# Nanobody variants against a DUF2188 domain

The site on this DUF2188 domain-containing protein, from the Microgenomates group, posed a mixed chemical problem. A helix and a neighbouring strand presented aromatic and aliphatic side chains among amides, a serine and charges of both signs. A binder had to cover the nonpolar surface without leaving the polar groups stripped of water and unpaired.

Target sequence: MSKNNYWVSPSEEGWKAKREGAERAAGVFDSQKEAENFARNILQSRGGELITQNRQGEIRSKDTINSFDQCPPRDREN

Starting nanobody (VHH, 123 residues): EVQLVESGGGLVQPGGSLTLSCAASGFTDSSIITAWYRQAPGKKRELVAGINFDGGTKYMDSVKGRFTISRDNAKNSVYLQMNSLRAEDTAVYYCATTYLKEVGSKNKLKELWGQGTLVTVSS

The two are predicted to dock like this:
Amino acid sequence: MSKNNYWVSPSEEGWKAKREGAERAAGVFDSQKEAENFARNILQSRGGELITQNRQGEIRSKDTINSFDQCPPRDREN
Amino acid sequence: EVQLVESGGGLVQPGGSLTLSCAASGFTDSSIITAWYRQAPGKKRELVAGINFDGGTKYMDSVKGRFTISRDNAKNSVYLQMNSLRAEDTAVYYCATTYLKEVGSKNKLKELWGQGTLVTVSS
């Protein structure tokens, strides 16, 4: 199985993005959107699911990542 | 901090080949994805090819089979081999990378662009 699923969830420090099955988060970010953008960038070439949880642990979204339209960068920013 | 320098552009005849290079300087090894974009005069910038940290690649349909993206981690460089070039490939080609920077105990997702290299395919 070559699934590359990522989970985005809140924590005391901010928002974690974690590869499914990993021991540690791949990154901890200030915002949910930044954590999701990180996961989308990881998933964009091979695909997978981006799963976002709320503070109660409920799944709020599952996005399938498939194609070019999620390639970085979307805007030029500092 | 981190800079990207493109090179390898130039004038080439239809059917010819060029290799574009994108070298990172001052770089950490936290790059997530590097991609080549191109923009012809009067047109929107379009994605050409991308390569992510684990070696996965993707290509726009019109270049598939003609262009190859690759990475040399030892040189912090990404290459675009362009074969069987056509007039419609004429554009300024841009290299862009997304990388993860540690800031205190957290991370920031950063995007970086090169200044572009011109590719002209003309008889």

All structures and binding outcomes here were computed, and none came from an assay. Residues are numbered sequentially along each chain, not by an antibody scheme. Each round edited the working design, meaning the best design so far, and was compared with it.

## 1. L109K

Binder L109, in CDR3, packed against target E34, N37 and F38, and its backbone hydrogen-bonded to E34. In this model, L109K appeared to leave the binder far worse at binding the target, and it was dropped. No reliable pose emerged. A charged amine probably suited the surface around target F38 poorly.

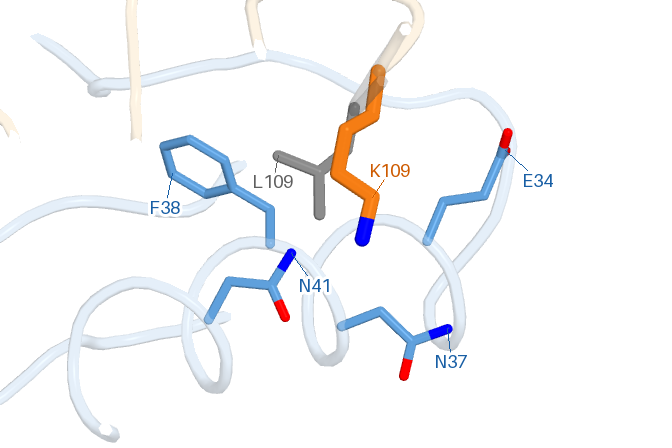
L109K with target E34, N37, F38 and N41, showing the old side chain in gray, the new one in orange and target residues in blue. Dashes in these pictures mark polar contacts in a single prediction; the text goes by what most predictions agree on, which may be fewer bonds.

## 2. F53L+G55F

In CDR2, F53 rested on target I42, while G55 grazed target R46. F53L+G55F was predicted to make the binder bind worse and was set aside. The variant could not be placed confidently, so the cost of shrinking one residue could not be separated from that of enlarging the other.

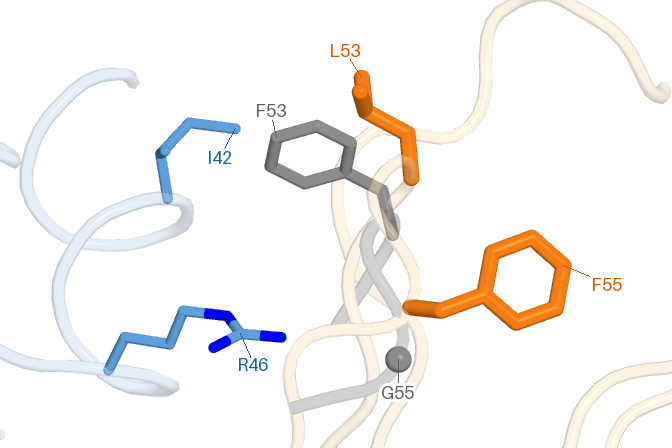
F53L+G55F with target I42 and R46.

## 3. K110V

K110, in CDR3, had no steady contact with the target. Variant K110V was classed as roughly affinity-preserving in the prediction and was not kept. Valine found no partner either. The salt bridge from binder K108 to target D30 disappeared, apparently at little cost.

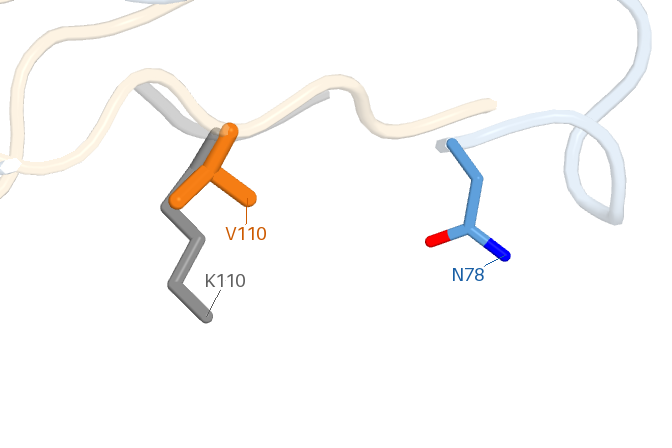
K110V with target N78.

## 4. I33L

I33, in CDR1, lay against target Q44. Compared with the working design, I33L was predicted to leave affinity about the same, so isoleucine stayed. Leucine only brushed target N41 and Q44, suggesting that the original packing contributed little.

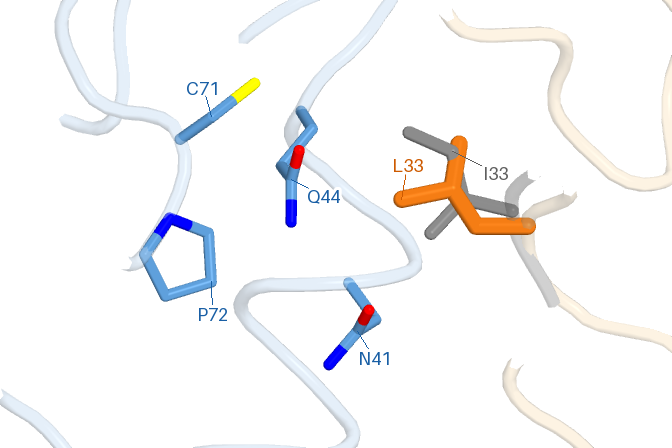
I33L with target N41, Q44, C71 and P72.

## 5. K108R

K108, in CDR3, formed a salt bridge with target D30. In mutant K108R, computed binding was essentially preserved, and the working design stood. Arginine paired with both target D30 and E34. The added ion pair may have gained little over leaving those charges in water.

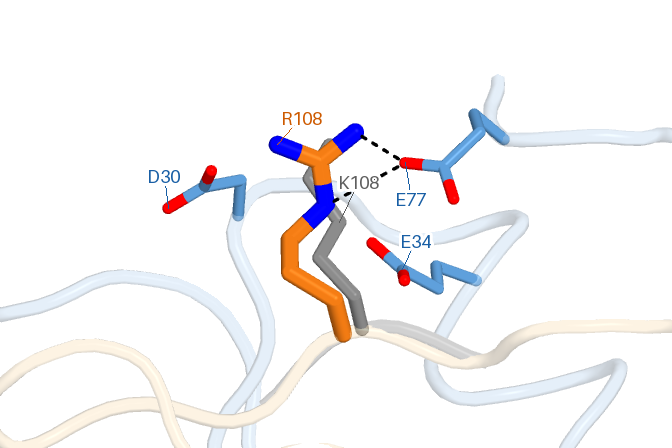
K108R with target D30, E34 and E77.

## 6. I33R

Binder I33, still against target Q44, was changed to arginine. With I33R introduced, predicted affinity rose, and the edit was carried forward. R33 kept the packing and hydrogen-bonded to target S45. The pose shifted, and binder T98 gained a hydrogen bond to target N41. A long side chain with a polar tip probably suited this polar end of the helix better than either aliphatic residue.

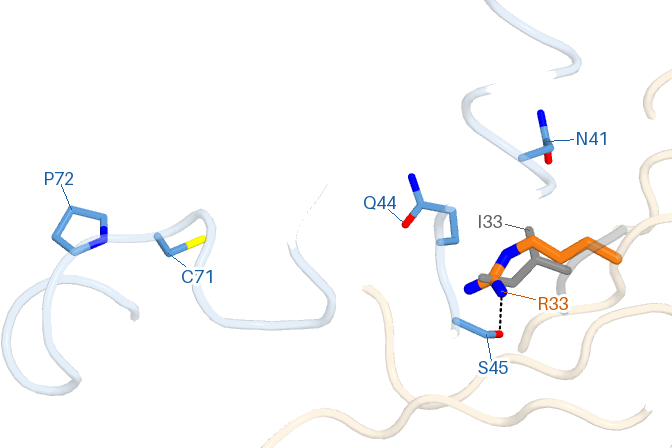
I33R with target N41, Q44, S45, C71 and P72.

## 7. N107I+L109N

In CDR3, N107 hydrogen-bonded to the backbone of target V28 through both its backbone and side chain, and touched target F29. Binder L109 covered target E34, N37 and F38. In this model, N107I+L109N appeared to weaken binding greatly, and the pair was discarded. The pose was uncertain. Removing the amide at 107, adding one at 109, or both could have been responsible.

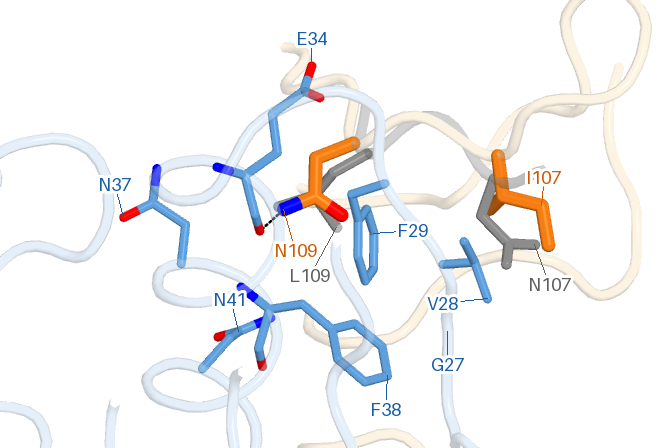
N107I+L109N with target V28, F29, E34, N37 and F38.

## 8. D54Q

D54, in CDR2, formed a salt bridge with target R46. The prediction had D54Q making the binder bind far worse, so aspartate was retained. No dependable pose was available, but loss of the negative charge near that arginine was a plausible cause.

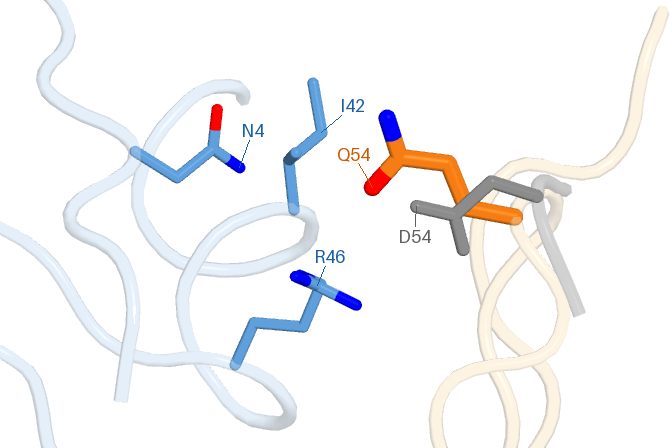
D54Q with target N4, I42 and R46.

## 9. L100V

L100, in CDR3, sat against target F29 and F38. Variant L100V was computed to be affinity-enhancing and became the working design. Valine kept only the F38 contact. Binder N52 gained packing against target S45, while binder R33 and G56 lost hydrogen bonds to that serine. A smaller residue may have fitted more easily, though the contacts did not clearly explain the gain.

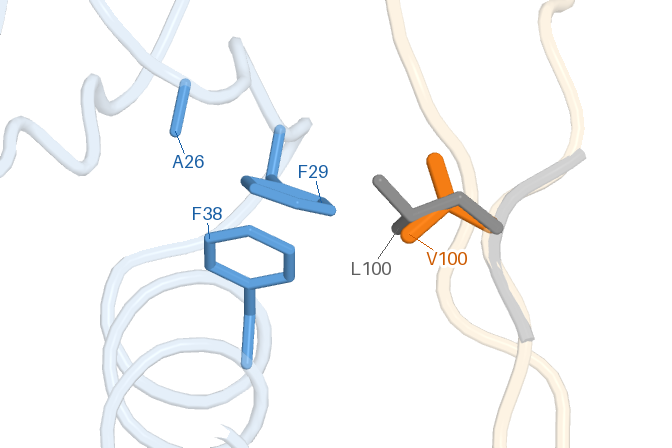
L100V with target A26, F29 and F38.

## 10. R33L+K108N

Binder R33 now lay along target N41 and Q44, and binder K108 paired with target D30. Compared with the working design, R33L+K108N was predicted to reduce affinity sharply and was dropped. No trustworthy pose resulted. Each edit removed a positive charge, and neither could be blamed alone.

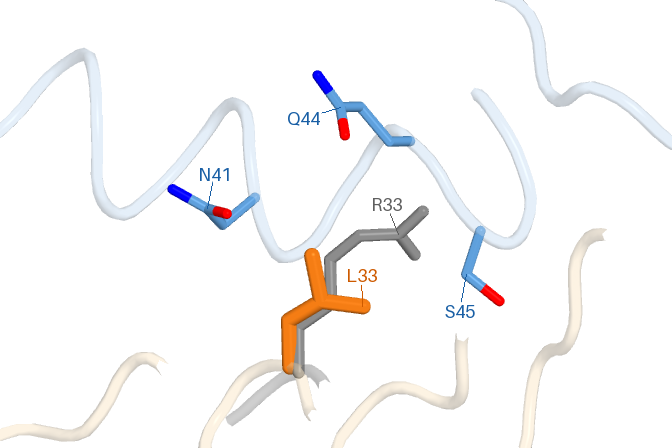
R33L with target N41, Q44 and S45.

## 11. N52Y+F53I

In CDR2, N52 hydrogen-bonded to the backbone of target N41 and I42 and touched target S45. Binder F53 rested on target I42. In mutant N52Y+F53I, modelled binding was enhanced, and both edits were kept.

In a shifted pose, Y52 spread over target N41, Q44 and S45 and hydrogen-bonded to Q44, while I53 had no steady contact. Binder L47 gained contact with target F68, as did binder D54 and K58 with target S45. Binder R33 and K58 lost contacts with target Q44, and binder T98 lost its bond to target N41. The ring's broad coverage of the helix may have helped, but neither edit was isolated.

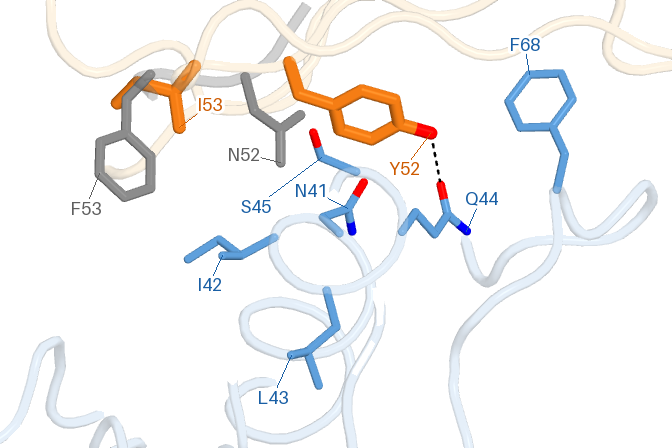
N52Y+F53I with target N41, I42, Q44, S45 and F68.

## 12. K108R+K110Q

Binder K108 still paired with target D30, and binder K110 had no steady partner. With K108R+K110Q introduced, predicted affinity held about steady, and neither edit was adopted. R108 paired with target E34 instead, and Q110 stayed free. Both positions again seemed tolerant.

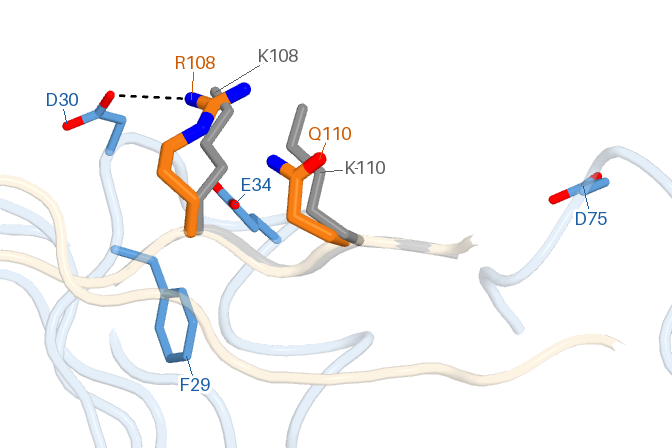
K108R+K110Q with target F29, D30, E34 and D75.

## 13. D54L

In the current pose, binder D54 hydrogen-bonded to target S45. In this model, D54L appeared to leave the binder far worse at binding, and it was rejected. L54 packed against target S45 and R46, and the backbones of binder L54 and G56 bonded to S45. The pose moved, costing binder L47 its contact with target F68, and binder Y52 its bond to target Q44 and packing on S45. Taken with D54Q, this suggested a need for a short, charged hydrogen-bond acceptor.

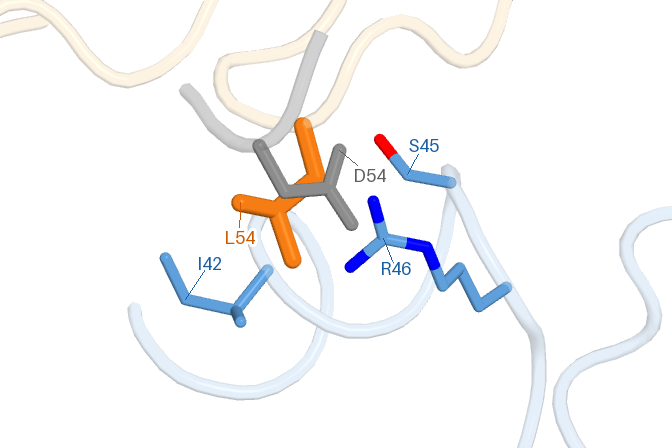
D54L with target I42, S45 and R46.

## 14. Y52F+V100A

Binder Y52 covered target N41, Q44 and S45, with a hydrogen bond to Q44, and binder V100 touched target F38. Y52F+V100A was predicted to make the binder bind better, and both edits entered the working design. F52 kept the helix packing and reached target F68, while A100 met target F29 and F38. Binder L112 and W113 gained contacts with target N78. The tyrosine hydroxyl seemed dispensable, and trimming side chains may have allowed closer seating, though the credit could not be divided.

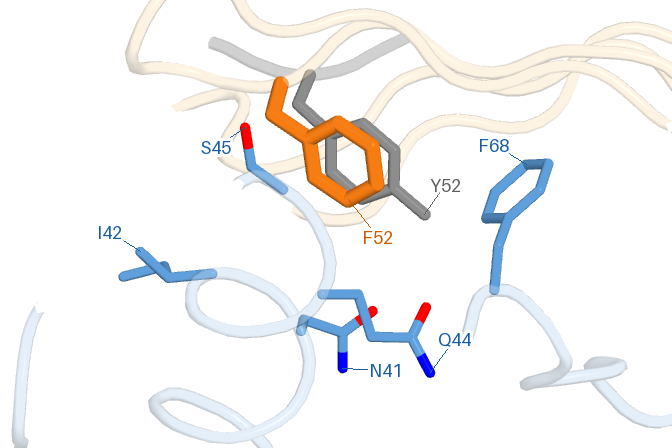
Y52F with target N41, I42, Q44, S45 and F68.

## 15. R33N+N107W

Binder R33 hydrogen-bonded to target Q44, while binder N107 held the backbone of target V28 and touched target F29. Variant R33N+N107W was computed to be strongly affinity-lowering and was discarded. Its placement was unreliable. Asparagine may have been too short at 33, or tryptophan too bulky beside the target strand.

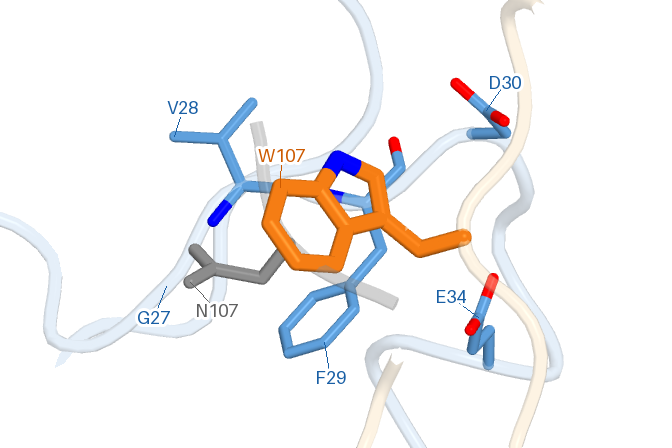
N107W laid onto the earlier design's pose, with target G27, V28, F29, D30 and E34.

## 16. F52W+L112Q

Binder F52 contacted target N41, Q44, S45 and F68, and L112, in CDR3, lay against target E77 and N78. Compared with the working design, F52W+L112Q was predicted to reduce affinity and was not kept. W52 bonded to the backbone of target N41 and packed against I42, Q44 and S45, but no longer F68. Q112 made no steady contact, and binder W113 lost its hold on target R76 and N78. Either the larger ring or the loosened grip on the target's tail could have contributed.

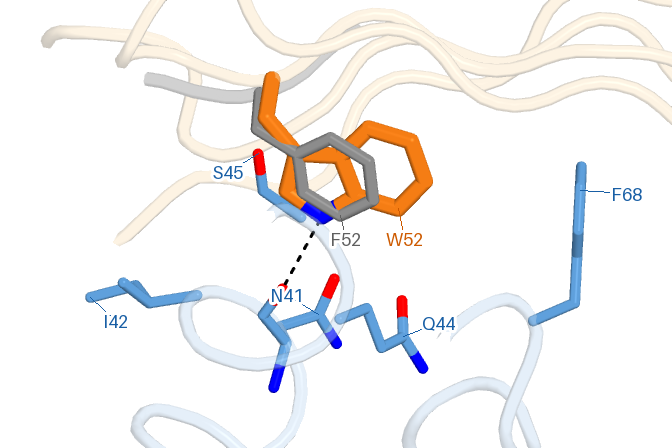
F52W with target N41, I42, Q44, S45 and F68.

## 17. S105R

S105, in CDR3, only skimmed target E13. In mutant S105R, predicted binding was about the same, and serine stayed. Arginine packed against target E13 and formed a salt bridge with it. The cost of desolvating and ordering a long side chain may have offset that gain.

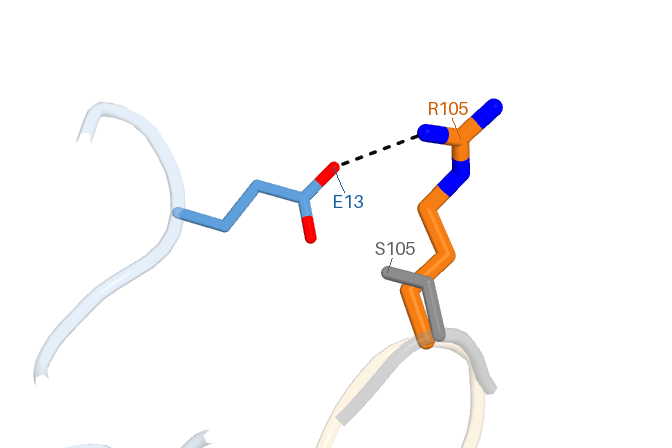
S105R with target E13.

## The resulting design

The best design overall came from round 14. It carried I33R+N52F+F53I+L100A relative to the start and was predicted to bind far better, with a confidently modelled interface.

Final sequence: EVQLVESGGGLVQPGGSLTLSCAASGFTDSSIRTAWYRQAPGKKRELVAGIFIDGGTKYMDSVKGRFTISRDNAKNSVYLQMNSLRAEDTAVYYCATTYAKEVGSKNKLKELWGQGTLVTVSS

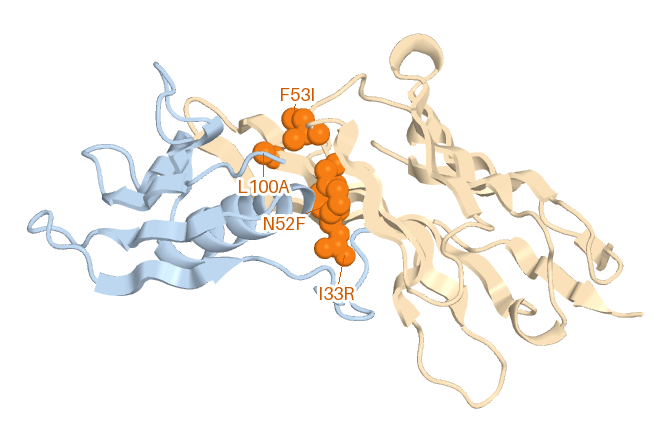
The whole final complex, with the target in pale blue, the binder in pale orange and side chains that differ from the start as orange spheres.

## What this target wants from a binder

The predictions favored nonpolar cover over target F29, F38 and I42, supplied by binder I32, I53, A100 and L109. Position 100 did well with a small side chain, whereas both variants with a polar or charged residue at 109 fared far worse. Binder 52 appeared to suit an aromatic ring across target N41, Q44 and S45, with phenylalanine also reaching target F68, although every edit there came paired with another.

Around that core, the predictions favored arginine at binder 33 near target Q44, aspartate at binder 54 beside target S45 and R46, and asparagine at binder 107 against the backbone of target V28. The case for N107 rested on its contacts and on paired edits. Binder K106 engaged target E13, V28 and D30 but, like I32, was never varied.

They argued against removing the carboxylate at binder 54 or placing a charge at 109 and, less directly, against replacing N107 or L112. Extra salt bridges from binder 105 or 108, and edits at 110, brought no predicted gain in affinity.